The surface that the binder covered on its target, a GyrI-like domain-containing protein from Paenibacillus, was built from helices, strands and loops, with charged groups set among aromatic and aliphatic side chains. The binder was a helical miniprotein of 92 residues. Every structure here was modelled, and every binding outcome was a prediction, not a measurement.

Target sequence: MSGNKTVLADILQVREVKQKAISLIGLQGVRLEDQHELFRGLESRLNEIDTKSNSYPYLVITPDFRPVVGVEAGSFGKVPLGMIAYTIPADDYVVFRFEKKHIGDFWSNICSNENQASYNIDLTKPRFERFSPELQPSGMVEWHLPVRRT

Starting binder: MLTEEEREKKEKEIFQIYMSFLNKLFYAAEELMEKGKLTEEDIEEARKEAKEILKAFKKESPDKQLAKLLKEMIYAYLLYFELRLKYAKKKK

Predicted complex (target, then binder):
Amino acid sequence: MSGNKTVLADILQVREVKQKAISLIGLQGVRLEDQHELFRGLESRLNEIDTKSNSYPYLVITPDFRPVVGVEAGSFGKVPLGMIAYTIPADDYVVFRFEKKHIGDFWSNICSNENQASYNIDLTKPRFERFSPELQPSGMVEWHLPVRRT
Amino acid sequence: MLTEEEREKKEKEIFQIYMSFLNKLFYAAEELMEKGKLTEEDIEEARKEAKEILKAFKKESPDKQLAKLLKEMIYAYLLYFELRLKYAKKKK
């Protein structure tokens, strides 16, 4: 047994959030392997987004497993050539916060039928991660998973 | 002949086996990262091995949704290591 198999409650902080819509301007891929290039592309063109609220990116995975990488914008204004406007829906989310070294344990757990049912996770809706300055240097992750209404 | 319920259970068991292979692969890379010894070459090797694991899963399972979930995990891990390596270089 690996010493990395830990009690889930010791590695995952879980909270429920009612999240307002988040308006992004960024780049959209067609396949999951595109996401690294989307981050590079956004980073190199960040100054073209005049309406950005901040400079840190979001990663969205759509229900069709397409990545979107963008920054929050206060308005869509003029969307730069080759970029898109994308809105993360206002919805209820369960937010999982953990050190990135435990991402395998996280994924193993969110794919479990017991845990998806327990948290009411609805993967027919988009999910997202916020790459904020307080999380990235510490190696922390917050994945926002949409939930089914009661 | 398998019932639909029996087939779904078998597909999930196969998925968990391949998830376990990916976890072992990426925990080995994490150990190198914690020791300050992970290189870009190690990440590329892990990427190649993860893609072979995904190919093997696809040969054993027709479930396209589960294959996409494995793929999502692979690219989340790769992004994570790339960002941490970038941060470690800047700190020095």

The binder's third helix supplied most of the starting interface, meeting hydrophobic target residues such as L32, F65, W107 and F131 and forming salt bridges with E33, E43 and R127. Its first helix lay along the target between K101 and C111. Each mutant was made from, and compared with, the best design so far, called the reference. At the outset this was the starting binder.

E72F+Y80K, when placed in the reference, shifted predicted binding very unfavorably. Binder E72 had rested against target L32, I61 and W107 while pairing with R127, and binder Y80 had touched target K100. Phenylalanine could not keep the salt bridge, and lysine may have been repelled by K100. The mutant could not be placed reliably on the target, so both explanations were inferences.

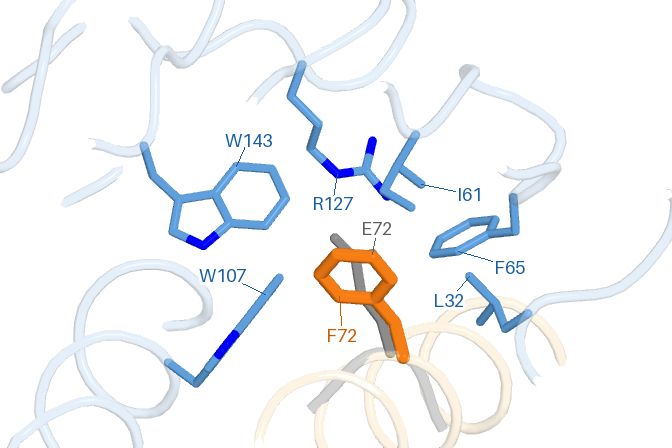
E72F laid onto the earlier design's pose, with the old side chain gray, the new one orange, and target residues including L32, W107 and R127 blue. Only one of the repeated predictions is pictured each time, with dashes for its possible hydrogen bonds; the discussion ignores those that don't recur across predictions.

Judged against the reference, the A76W mutant's predicted hold on the target was neither firmer nor looser. The alanine had only grazed the target, whereas tryptophan reached F98, I103, W107, V141 and W143 and hydrogen-bonded to E129. Binder L79 meanwhile lost target F131 and gained Q35. There was evidently room for a large ring, but filling it brought no clear benefit, and alanine stayed.

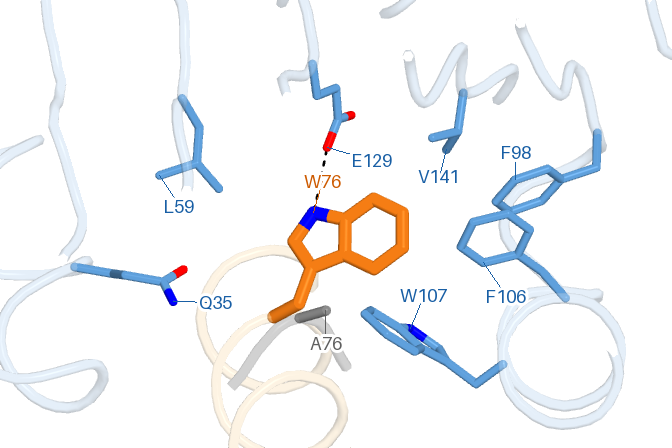
A76W among target F98, W107, E129 and V141.

With N23Q+L69A, predicted binding got much worse. Binder N23 had lain against target G104, and binder L69 against target F65 and C111. No dependable bound arrangement emerged for the mutant. Trimming the leucine plausibly removed important hydrophobic packing, although this pair alone could not separate the two effects.

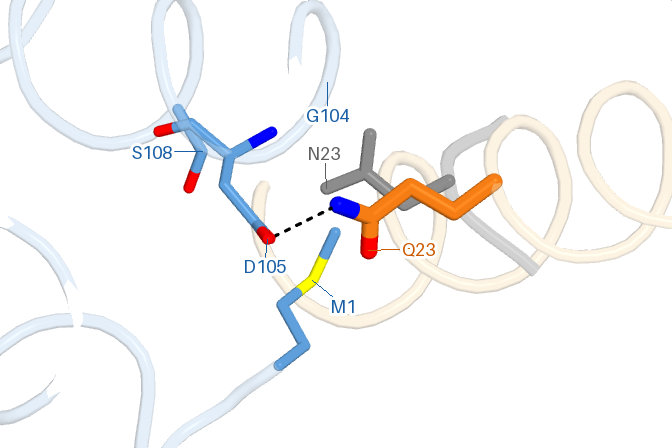
N23Q beside target G104, D105 and S108.

Introducing E72M alone moved predicted binding sharply in the unfavorable direction and left the binder's position uncertain. Methionine could in principle pack against target L32, I61 and W107, as glutamate had, but offered no charge to R127. This suggested that the salt bridge mattered, and that its loss might have sufficed to undo E72F+Y80K.

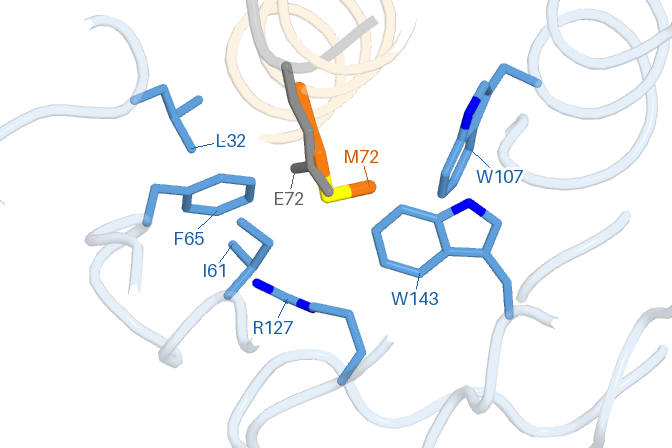
E72M with target L32, I61, W107 and R127.

The modelled grip of N23Q+Y27D was about as firm as that of the reference. Glutamine only brushed target K101, G104 and D105, while aspartate gave up the tyrosine's packing on target N4 and its hydrogen bond to D105. These first-helix contacts appeared dispensable. Neither mutation was kept, but the tolerance of N23Q here pointed to L69A as the likelier cause of the earlier loss.

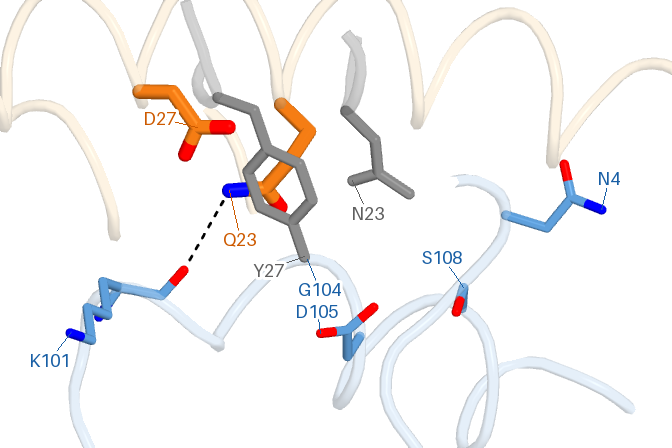
N23Q+Y27D near target N4, K101, G104 and D105.

For Y80W, predicted binding stayed where it was. Tryptophan preserved the tyrosine's contact with target K100 and added one with G139. One aromatic ring seemed able to stand in for another, but the larger one offered no advantage, and tyrosine remained.

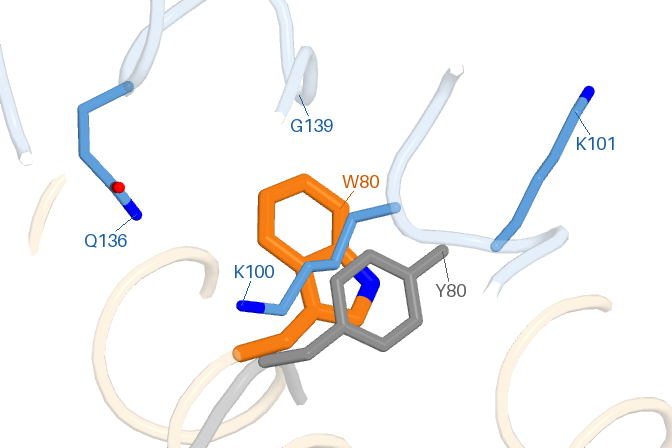
Y80W with target K100, Q136 and G139.

Placing L79A+Y80L in the reference weakened predicted binding. At binder position 79, alanine still touched target F39 but no longer reached F131, which the new L80 contacted along with K100. Binder Y77 also lost its packing and backbone hydrogen bond with target G104. The smaller side chains may have let the helix settle differently, at a neighbor's expense.

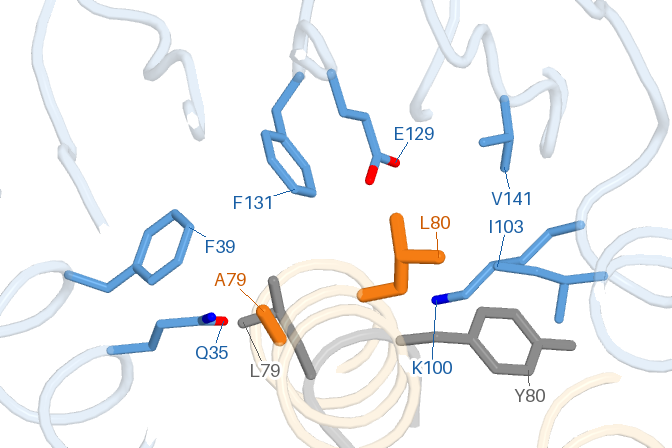
L79A+Y80L among target F39, K100, I103 and F131.

Compared with the reference, K68M had a firmer predicted hold on the target. Both lysine and methionine leaned on target F65, and elsewhere binder L69 lost target C111, so no new partner accounted for the gain. An uncharged, flexible side chain probably suited the phenylalanine ring better than a charged one. K68M was carried forward in the new reference.

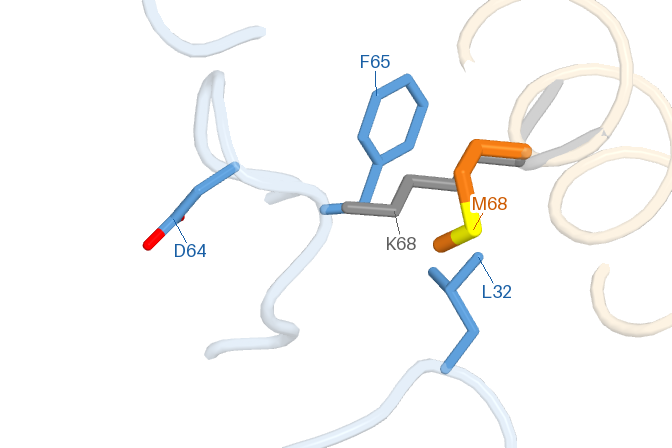
K68M beside target L32, D64 and F65.

In the case of A46V+E82R, computed binding remained about the same. Position 46, on the binder's second helix, made no lasting contact with the target as either residue. At binder position 82, arginine lay against target H36 much as glutamate had, suggesting little preference for charge there. The reference was retained.

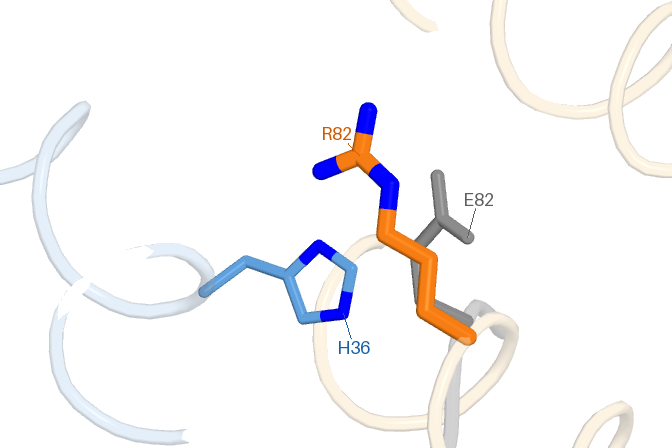
E82R next to target H36.

Y80R+K90E shifted predicted binding unfavorably. In the model of the current reference, binder Y80 nestled among target K100, I103, E129, F131 and V141, with hydrogen bonds to E129 and W143. Arginine formed a salt bridge with E129 but lost I103, V141 and W143. Binder E90 brought a like charge close to target E43, and binder E34 lost its salt bridge with target K101. Poorer packing, poorer electrostatics or both could have outweighed the contacts gained elsewhere.

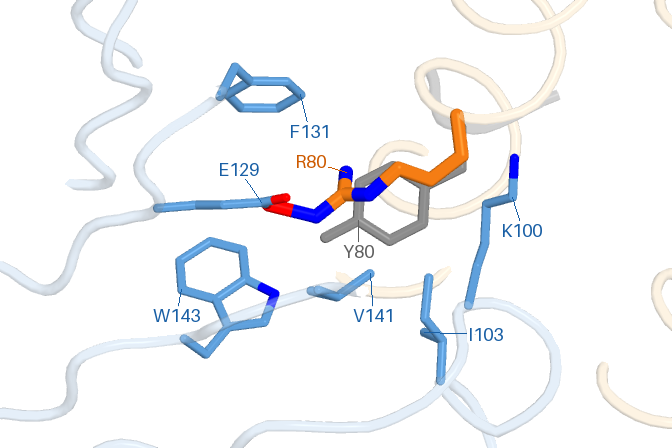
Y80R among target K100, I103, E129, F131 and W143.

Set against the reference, the predicted hold of Q65K+K71H was far looser. Binder K71 had packed against target L32 and formed a salt bridge with E33; histidine kept L32 but offered E33 only a hydrogen bond. Binder position 65 traded a glancing contact with target F65 for equally faint ones with N113 and Q116, and binder L79 lost target H36. The missing ion pair was a plausible cause, though the contacts did not fully explain so large a drop.

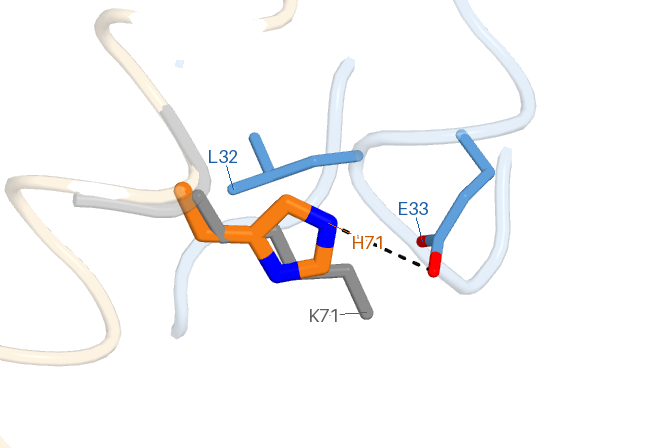
K71H with target L32 and E33.

When it came to Y80E+R84V, predicted binding got worse. Glutamate paired with target K100 and touched I103, but sat near the negative E129 and lacked the tyrosine's hydrogen bonds to E129 and W143. Valine scarcely reached target K100, on which binder R84 had rested. With target charges of both signs around binder position 80, a charged side chain there seemed liable to attract one while repelling the other.

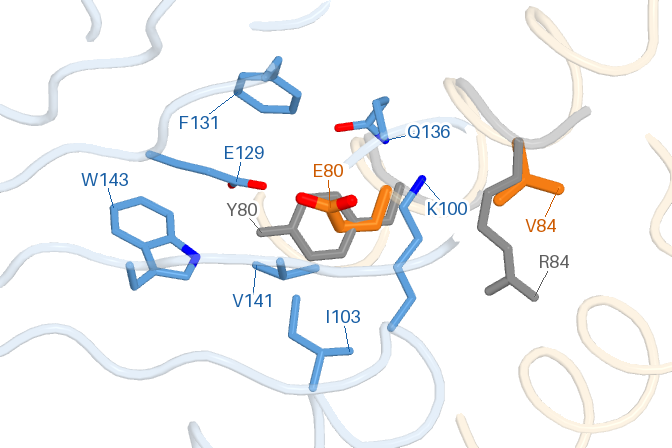
Y80E+R84V near target K100, I103, E129 and F131.

Y80Q, built into the reference, left predicted binding essentially unchanged. Glutamine gave up much of the ring's packing but hydrogen-bonded to both target K100 and E129. A neutral amide, able to donate and accept hydrogen bonds, may have compensated by satisfying both charges. The mutation was not adopted, but it indicated that a ring was not essential.

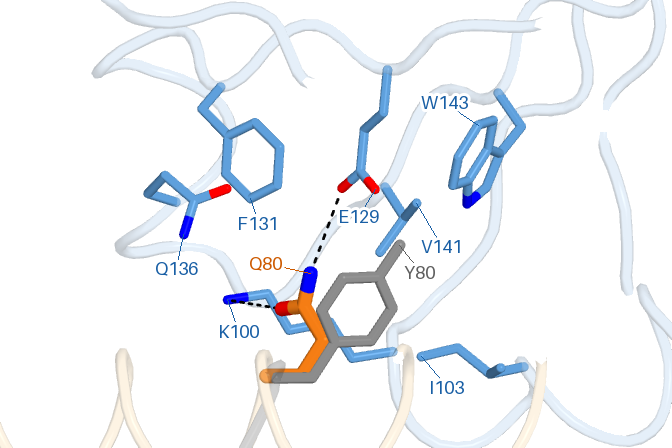
Y80Q with target K100, E129, F131 and W143.

Relative to the reference, E30F+K86D was predicted to hold the target more firmly. Binder E30 had touched target K101, whereas phenylalanine lay against both K100 and K101, presumably along their hydrocarbon stems. At binder position 86, a salt bridge with target E43 gave way to a hydrogen bond with H36. Binder Q16, L79 and L83 gained contacts with target S108, Q35 and F39, respectively, although binder E34 lost its pairing with target K101. Neither mutation could be credited alone, and both joined K68M in the reference.

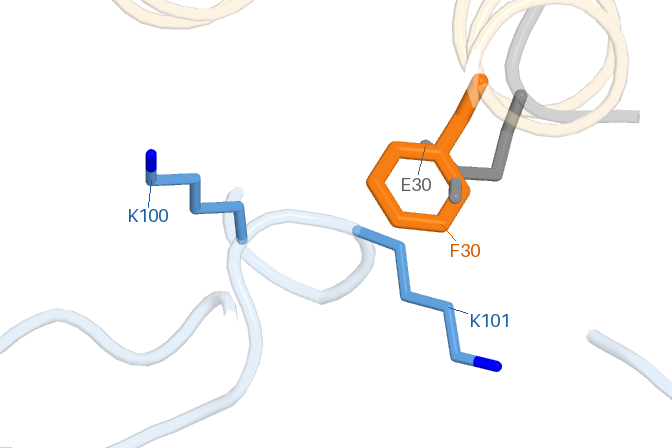
E30F beside target K100 and K101.

With A50M+E72D, modelled binding weakened. Binder position 50 had no stable contact with the target before or after. Aspartate kept the salt bridge to target R127 and the contact with W107, but touched F65 in place of L32 and I61. Charge alone therefore seemed insufficient at binder position 72, where glutamate's extra methylene probably supplied useful reach.

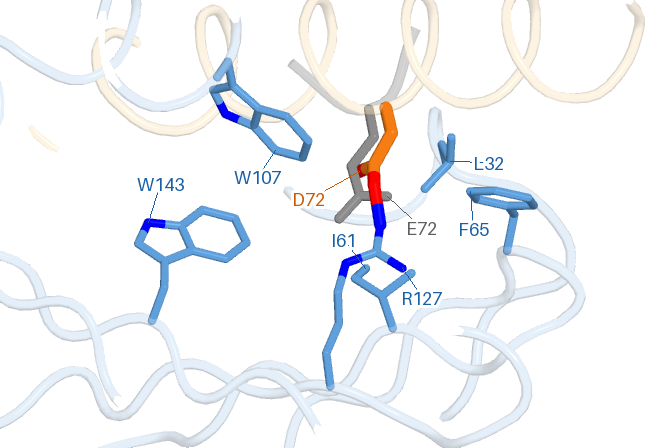
E72D among target L32, I61, F65, W107 and R127.

Adding L66K+E72D to the reference had an unfavorable effect on predicted binding. Neither leucine nor lysine at binder position 66 steadily engaged the target. Aspartate again held target R127 and W107 while losing L32 and I61, and binder K12 and Q16 lost hydrogen bonds to target N113 and S108. The shared E72D was the likeliest cause in both mutants, though it was never tested alone.

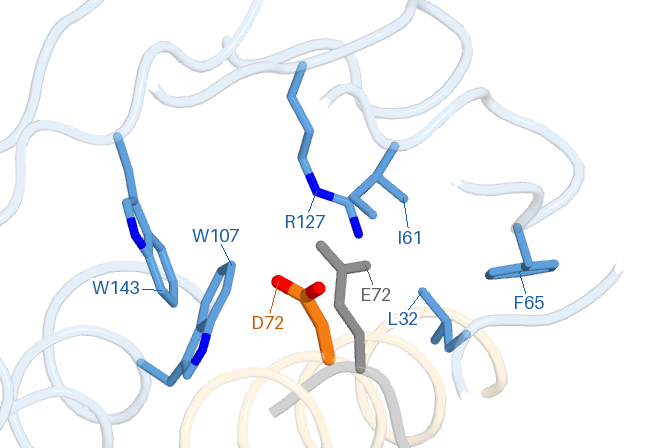
E72D with target L32, I61, W107 and R127.

The computed hold of L69K+Y75R was much looser than that of the reference. Binder L69 had sat among target F65, W107 and L123, and binder Y75 against target L32 and E33. The mutant yielded no trustworthy complex from which to read new contacts. Burying a lysine in that hydrophobic patch was probably costly, consistent with the mutant carrying L69A, but Y75R may also have contributed.

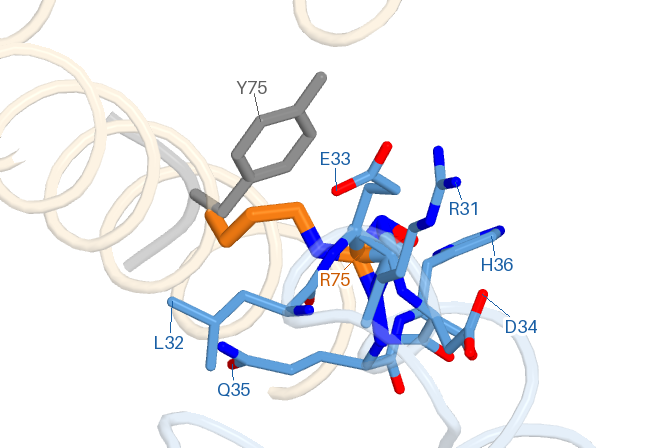
Y75R near target R31, L32, E33 and D34.

As for E82R alone, predicted binding stayed about level. Arginine lost the glutamate's hydrogen bond to target H36 but still rested against that residue. In agreement with A46V+E82R, the hydrogen bond appeared to add little, and the reference was unchanged.

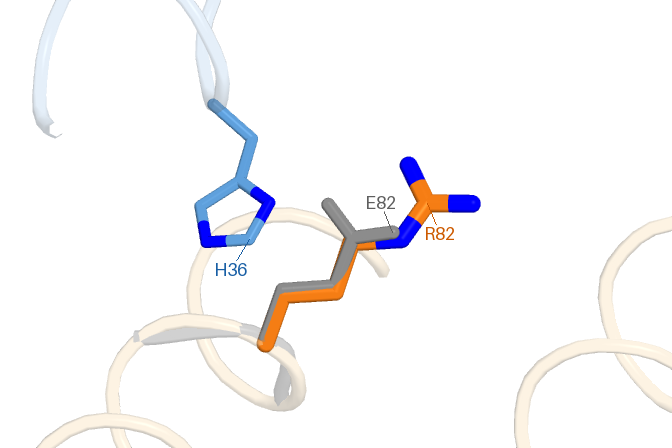
E82R alongside target H36.

The best design overall was E30F+K68M+K86D. It was predicted to bind far better than the starting binder, and its interface was modelled with confidence.

Final binder: MLTEEEREKKEKEIFQIYMSFLNKLFYAAFELMEKGKLTEEDIEEARKEAKEILKAFKKESPDKQLAMLLKEMIYAYLLYFELRLDYAKKKK

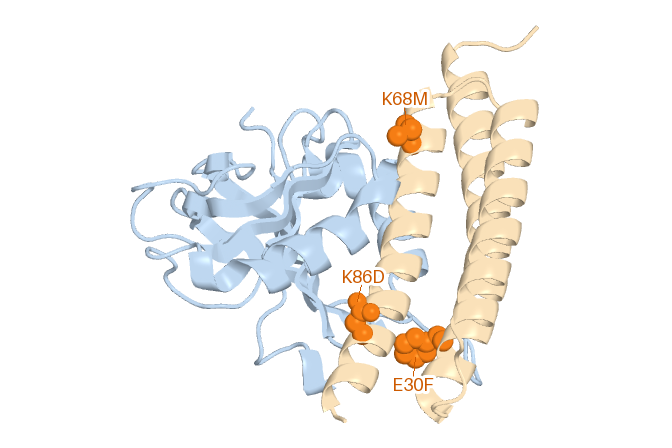
The whole final complex, with the target pale blue, the binder pale orange, and the side chains from E30F, K68M and K86D as orange spheres.

Taken together, the predictions favored an interface carried by the binder's third helix. Position 72 called for glutamate, apparently for both its charge toward target R127 and its reach to L32 and I61. Around target F65, the preferred binder residues were hydrophobic: methionine at 68 and, on the evidence of paired mutations, leucine at 69. Paired mutations also supported keeping binder K71 opposite target E33, binder Y75 against target L32, and binder L79 against target F39. Binder position 80 did best with a neutral side chain capable of hydrogen bonding, whether tyrosine, tryptophan or glutamine. Binder F30 and D86 were favored together, the former against target K100 and K101 and the latter at target H36.

Extra bulk at binder position 76 and charge reversal at 82 earned nothing in the models. The predictions argued against neutralizing or shortening binder E72 and, less directly, against shrinking or charging L69, placing leucine or a charge at 80, and setting an acid at 90 beside target E43.